Q: The target is peptidase M15 from Eubacteriaceae, or possibly one domain of it: MIKIGDRGVEVKKLQNMMVRQGYLKDEEDIDSIFGPKTKKAVTEFQKDYGLKIDGIVGAETSREIMFLKYPNFSSKEFRCKCNGKYCNGFPRQIDEDLIAVLQRIRNKIGMPIVISSGLRCPRHNNLSGGVRDSLHLRGKAADIKAKGISVRDLGKVVVETNTHGGCGISYESFVHLDTGAKRMW

The starting design is a 70-residue minibinder: QLSPQEELLAFLRSIPENVDELSIEELEAYKAQMKAHLSKAYQAGKITVEELAAFLDQDERIRKAYKAKQ

Co-folded model of the target and the binder:
């Protein structure tokens, strides 16, 4: 959590992103000090992204800022598919390493990736037939498709790209990947 | 003595040509064993493009036969 009065590297990273996105006007505002200009930039960002407009970079705001680094993905694509029945859609934070791998896959295939399953709350995971220790519960897994590319060919790209994580390639309609232990099934 | 990758290929070649005659239980057993061999081979080292293709070919055959019995 970062707010007015805070200082340091995380404030500098925030300010760099706010300048890049046009919420701060000048590179001179990248001073590592969370002052009134930085608070104003955060509140305008929060307004544009439908977040609580409090000028505080909490869990929800930091998630949306993280996704600015990954132009082909939005946080909403990873929401729990319970559609509000059992959680607000984000029972856990999404692991940035997962999004980074997905962006690399997207760059390789040149076609949009469809996230058929991202975060799962415990109830939705159970109803989906997921195992108790599923990495979907931890924001570390996604089940994906890609338009114009077969599941088989997408699986090959996932295996080539996600070399340090899990690759589930034995499914008919999707490929699973995660940032857990190196394994393939 | 065979490497885990060689064991994987040997197992994939041992799967019957006529998988449509296998029971659901036999198909489930083959799928479990295929996955176990793949996992062991991957833990031991890289999976080549040829090994991955062989696995995916058999996985598709088993899946289609399983689906046809449902």
């Amino acid at each position: 959590m970062i707010k007015i009065g805070d200082r340091g590297v995380e404030v500098k990273k925030l300010q760099n992103m706010m300048v890049r996105q046009g919420y701060l006007k000048d590179e001179e505002d990248i001073d590592s000090i969370f002052g009134p200009k930085t608070k104003k930039a955060v509140t305008e960002f929060q307004k544009d992204y439908g977040l609580k407009i409090d000028g505080i970079v909490g869990a929800e705001t930091s998630r949306e800022i993280m996704f600015l680094k990954y132009p082909n993905f939005s946080s909403k694509e990873f929401r729990c598919k319970c559609n509000g029945k059992y959680c607000n859609g984000f029972p856990r934070q999404i692991d940035e390493d997962l999004i980074a791998v997905l962006q690399r896959i997207r760059n390789k295939i040149g076609m949009p990736i469809v996230i058929s399953s991202g975060l799962r709350c415990p109830r939705h995971n159970n109803l989906s037939g997921g195992v108790r220790d599923s990495l979907h519960l931890r924001g570390k897994a996604a089940d994906i498709k890609a338009k114009g590319i077969s599941v088989r060919d997408l699986g090959k790209v996932v295996v080539e790209t996600n070399t340090h994580g899990g690759c589930g390639i034995s499914y008919e309609s999707f490929v699973h990947l995660d940032t857990g232990a190196k394994r393939m099934w | 003595q065979l490497s885990p990758q060689e064991e994987l290929l040997a197992f994939l070649r041992s799967i019957p040509e006529n998988v449509d005659e296998l029971s659901i239980e036999e198909l489930e057993a083959y799928k479990a064993q295929m996955k176990a061999h793949l996992s062991k081979a991957y833990q031991a080292g890289k999976i080549t493009v040829e090994e991955l293709a062989a696995f995916l070919d058999q996985d598709e055959r088993i899946r289609k036969a399983y689906k046809a019995k449902q």

Where do they meet?

A: The target site comprises helical R152, K156 and V159, strand residues R183, M184 and W185, and loop residues N162, T163, I169 to E172 and K182. The binder's helix 2 lies along K182 to W185, while its helix 3 reaches R152, K156, I169, S170 and E172. Every structure and binding effect here is a computer prediction, not a measurement.

Q: Edits are to the binder, and each variant is compared with the reference, the best design so far. What do L52M and D59S do together?

A: The predicted effect is strongly negative. In the reference, these helix 3 residues rest against the target's K156 and S170, respectively. The variant has no reliable bound model, and the two edits cannot be separated here.

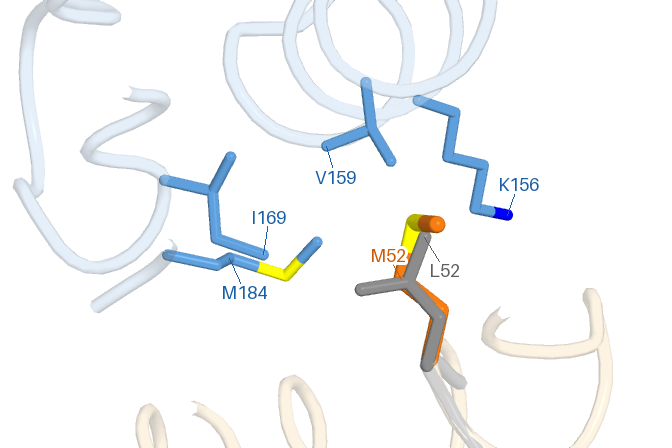
L52M beside target K156, V159, I169 and M184, with the old side chain gray, the new one orange and target residues blue. The close-ups each come from a single predicted structure, whose polar contacts are dashed; a bond that most other predictions lack is treated as absent in the text.

Q: And L56F?

A: Its predicted effect is also strongly negative. L56, on helix 3, nestles against the target's R152, K156 and I169. With phenylalanine the placement becomes uncertain, perhaps because this interface does not accommodate the larger ring.

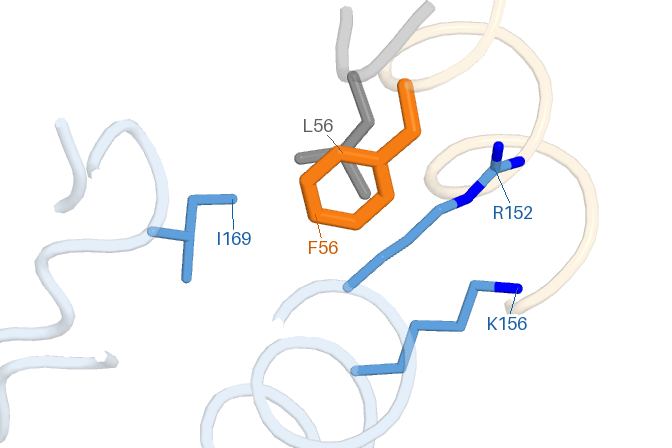
L56F with target R152, K156 and I169.

Q: What about L52Y?

A: A large negative effect is predicted. The leucine that touches target K156 becomes a bulky ring with a polar hydroxyl, which may fit poorly. No dependable complex emerges to confirm that.

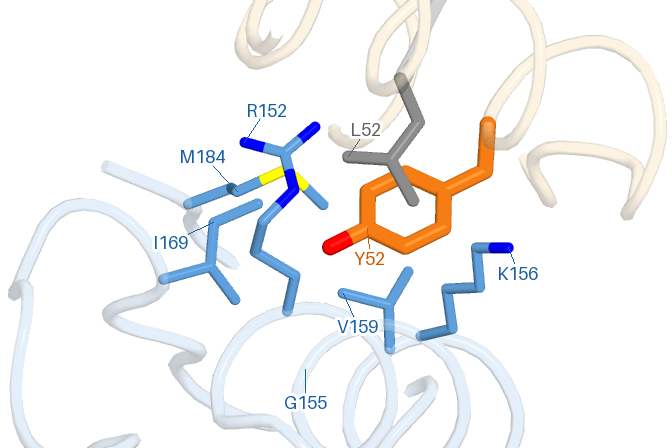
L52Y near target K156, V159, I169 and M184.

Q: How does D57E fare?

A: The prediction is sharply negative. D57, on helix 3, forms a salt bridge with target R152. Glutamate keeps the charge but is one carbon longer, and the binder no longer docks convincingly, so reach may matter.

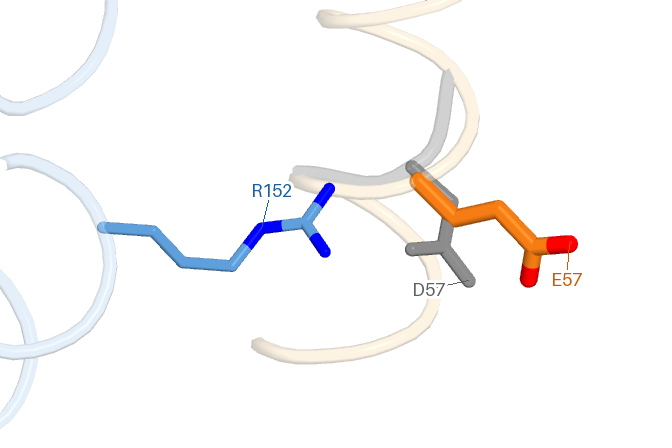
D57E with target R152.

Q: What happens with R63W and K67N?

A: Their predicted effect is negative. Further along helix 3, R63 leans on the target's E172 and K67 forms a salt bridge with it. Removing both positive charges plausibly costs that attraction, but the pose is uncertain and neither edit can be singled out.

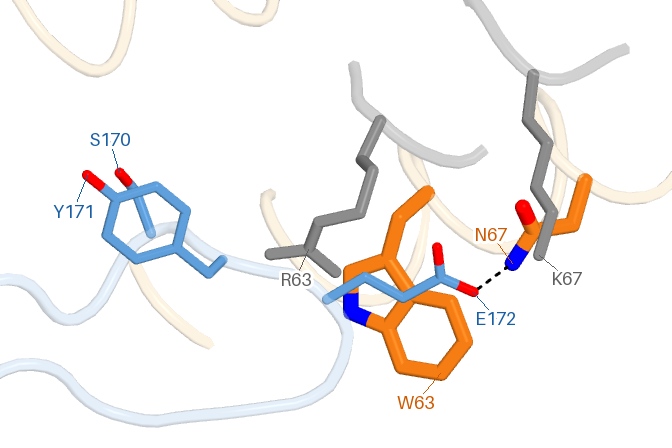
R63W and K67N near target S170, Y171 and E172.

Q: And Y42M, on helix 2?

A: The effect is predicted to be strongly negative. Y42 spreads across the target's K182, R183 and M184. Methionine yields no trustworthy pose, possibly because a slim, flexible chain cannot replace the ring's broad surface.

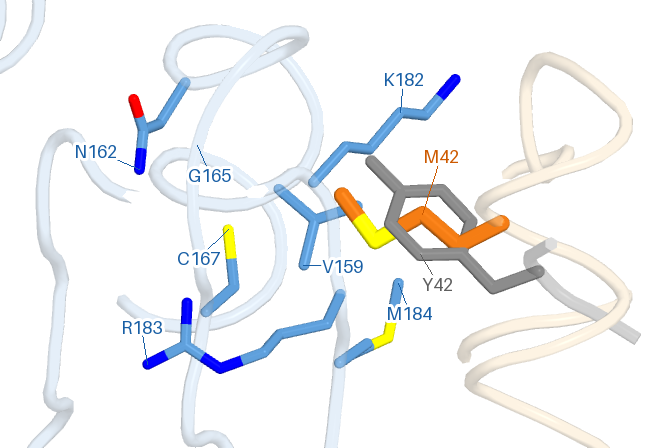
Y42M near target K182, R183 and M184.

Q: What does V49L do?

A: It has a negative predicted effect. V49, on helix 3, makes no lasting contact with the target, and leucine only grazes the target's E160. These contacts do not explain the loss.

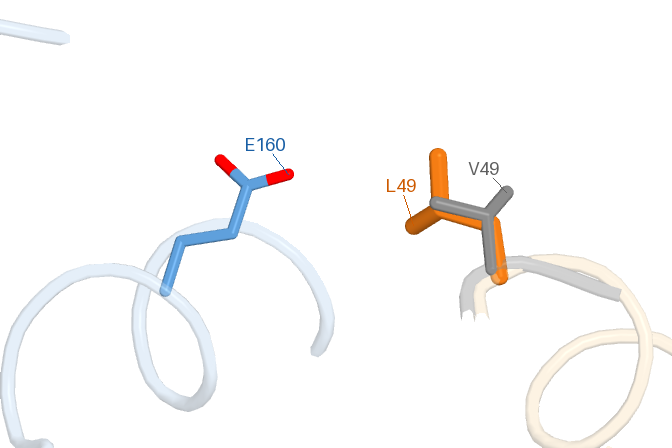
V49L with target E160.

Q: How about A53G?

A: The predicted effect is neutral. On helix 3, alanine only brushes target R152, whereas glycine hydrogen-bonds to it through the binder's backbone. Meanwhile, binder K31 loses its hydrogen bond to the backbone of target S170, so the changes may cancel. The reference stays.

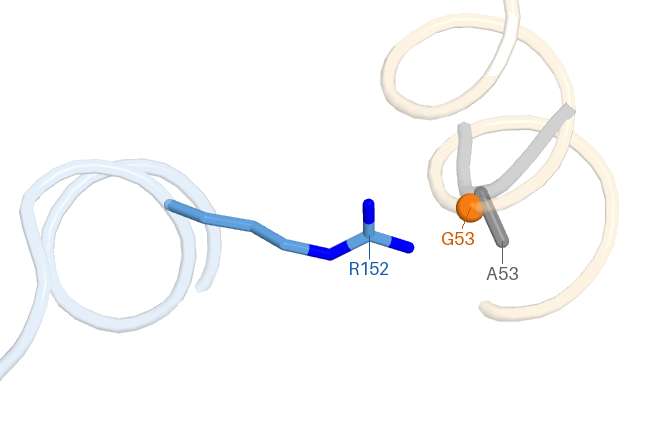
A53G with target R152.

Q: And L52I?

A: This comes out negative in the prediction. The side chain shifts its packing from target K156 to V159, and binder L56 also loses K156. Binder I47 gains contact with M184, and A53 a backbone hydrogen bond to R152, but these apparently do not repay the lost packing.

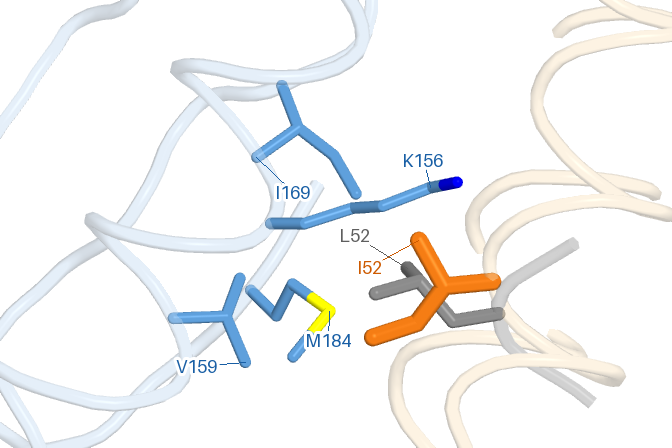
L52I with target K156, V159, I169 and M184.

Q: What if Y42Q accompanies L52I?

A: Together they have a large negative predicted effect, with no credible pose. L52I alone is less damaging and still docks, which suggests that replacing the ring over target K182 to M184 with a polar amide adds to the harm.

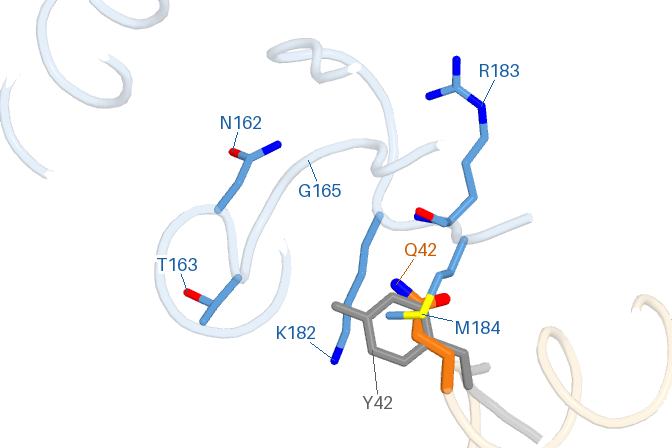
Y42Q near target K182, R183 and M184.

Q: What comes of Q43E?

A: Essentially no effect is predicted. Q43, on helix 2, hydrogen-bonds to the backbone of target K182, while glutamate makes no steady contact. The K31 bond to target S170 also goes, so neither bond seems essential. The edit is not kept.

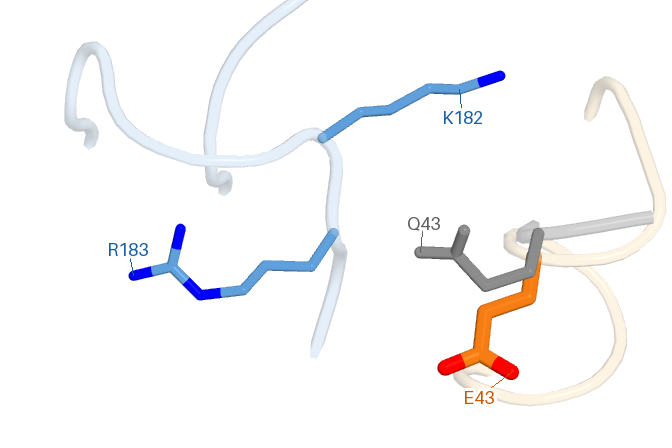
Q43E near target K182 and R183.

Q: And R63D?

A: The predicted effect is heavily negative. The arginine beside target E172 becomes a short acid, and the binder finds no clear placement. Repulsion between the two negative charges is a likely reason.

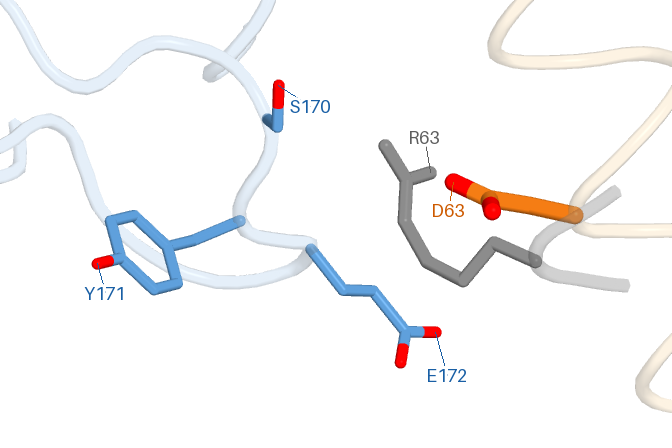
R63D near target S170, Y171 and E172.

Q: What does L52M do alone?

A: Its predicted effect is negative. Swapping the leucine against target K156 for flexible methionine leaves the pose unresolved. The loss is smaller than with D59S included, implying that the serine adds a cost there. Leucine's particular shape seems to suit position 52.

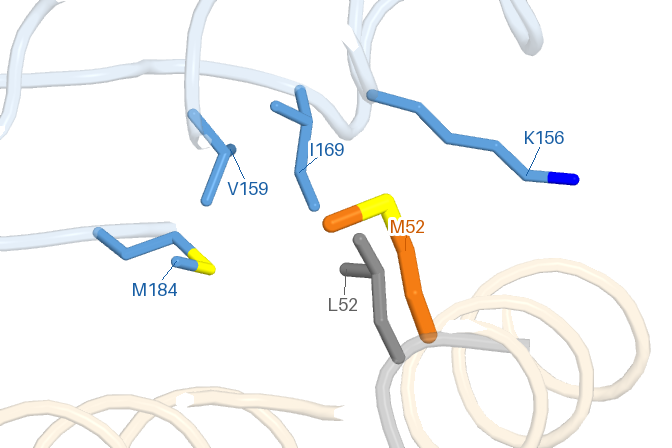
L52M with target K156, V159, I169 and M184.

Q: How does A53D turn out?

A: The predicted effect is strongly positive. Where alanine hardly reaches target R152, aspartate forms salt bridges with both R152 and K156, plus a hydrogen bond from its backbone to R152. Glycine makes that backbone bond without benefit, so the charge pairing probably drives the gain. This variant becomes the reference.

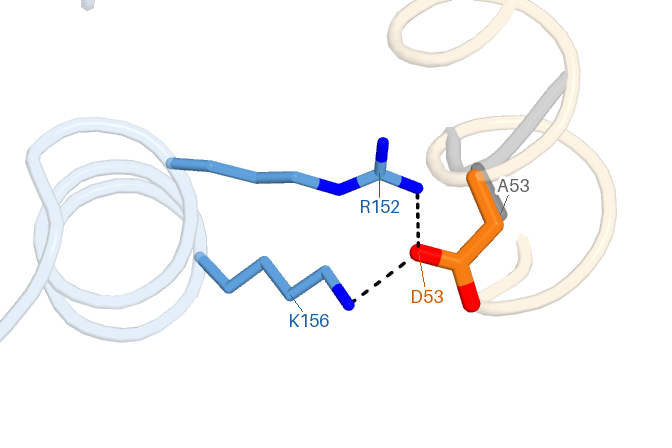
A53D with target R152 and K156.

Q: With D53 in place, what about D57E?

A: Again the prediction is strongly negative. The salt bridge to target R152 dwindles to a glancing touch, although binder L56 gains packing on I169. The shorter aspartate appears to position its charge better in both backgrounds.

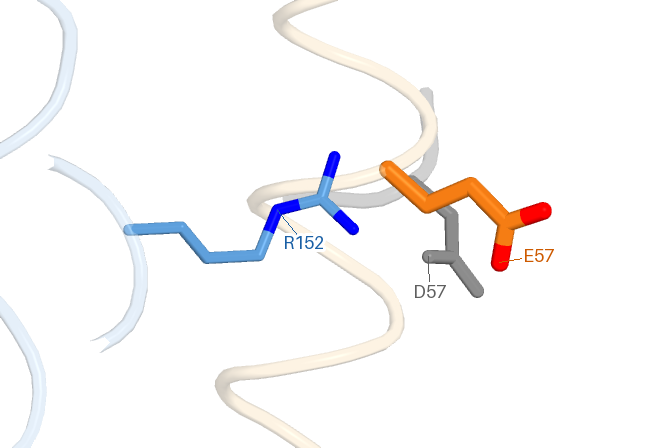
D57E with target R152.

Q: And L56F on this reference?

A: Here the predicted effect is positive. Leucine contacts the target's R152 and K156 in this reference, and phenylalanine keeps both while reaching I169. Binder K35 gains packing on W185, L38 gains I169, and R63 hydrogen-bonds to the S170 backbone, though D59 loses its packing on S170.

Only A53D distinguishes this from the earlier L56F variant, so its salt bridges may hold the helix where the ring can fit. L56F is carried forward.

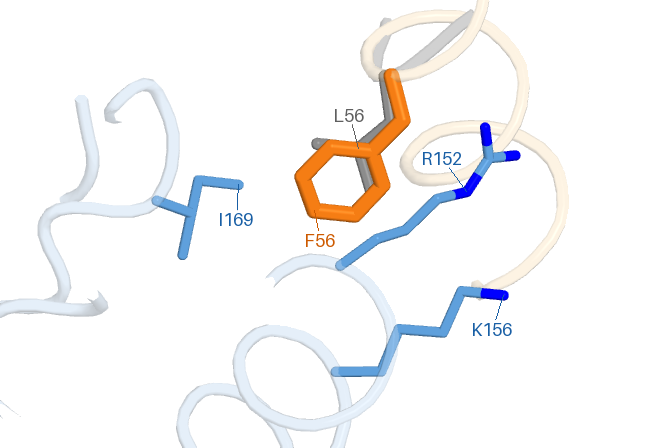
L56F with target R152, K156 and I169.

Q: What do K35I and D59L do together?

A: A positive effect is predicted, and both join the reference. On helix 2, I35 keeps lysine's contact with target W185 and adds S170. On helix 3, L59 settles against S170, which aspartate only skims. Binder S39 also gains a hydrogen bond to the M184 backbone, and Y42's backbone gains one to K182. Nonpolar side chains are probably easier to bury here than charged ones, but neither edit is tested alone.

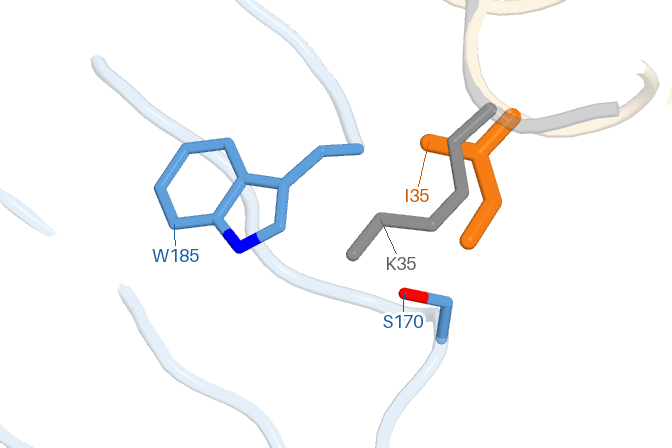
K35I with target S170 and W185.

Q: Which design is best overall?

A: The one carrying K35I, A53D, L56F and D59L, with a confidently modelled interface and a large predicted gain over the start: QLSPQEELLAFLRSIPENVDELSIEELEAYKAQMIAHLSKAYQAGKITVEELDAFFDQLERIRKAYKAKQ

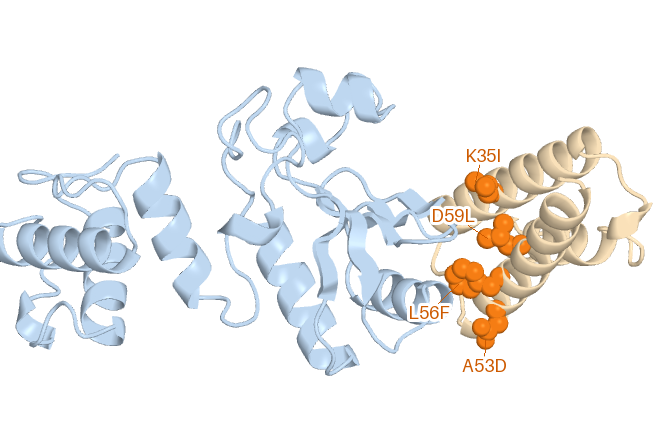
The final complex, with the target pale blue, the binder pale orange and side chains that differ from the start as orange spheres.

Q: What does this target want from a binder?

A: The predictions favor acids facing its R152 and K156: aspartate at binder positions 53 and 57, with E60 also pairing with R152 in the final model. Near the target's E172, they favor keeping the positive R63 and K67.

For packing, they favor leucine at 52 against the target's K156 and V159, tyrosine at 42 across K182 to M184, and phenylalanine at 56 reaching I169, provided D53 is present. The nonpolar pair I35 and L59 suits the surface around S170 and W185, beside the unedited L38.

They disfavor an acid at 63, the longer glutamate at 57, leucine at 49, methionine, isoleucine or tyrosine at 52, and giving up the ring at 42.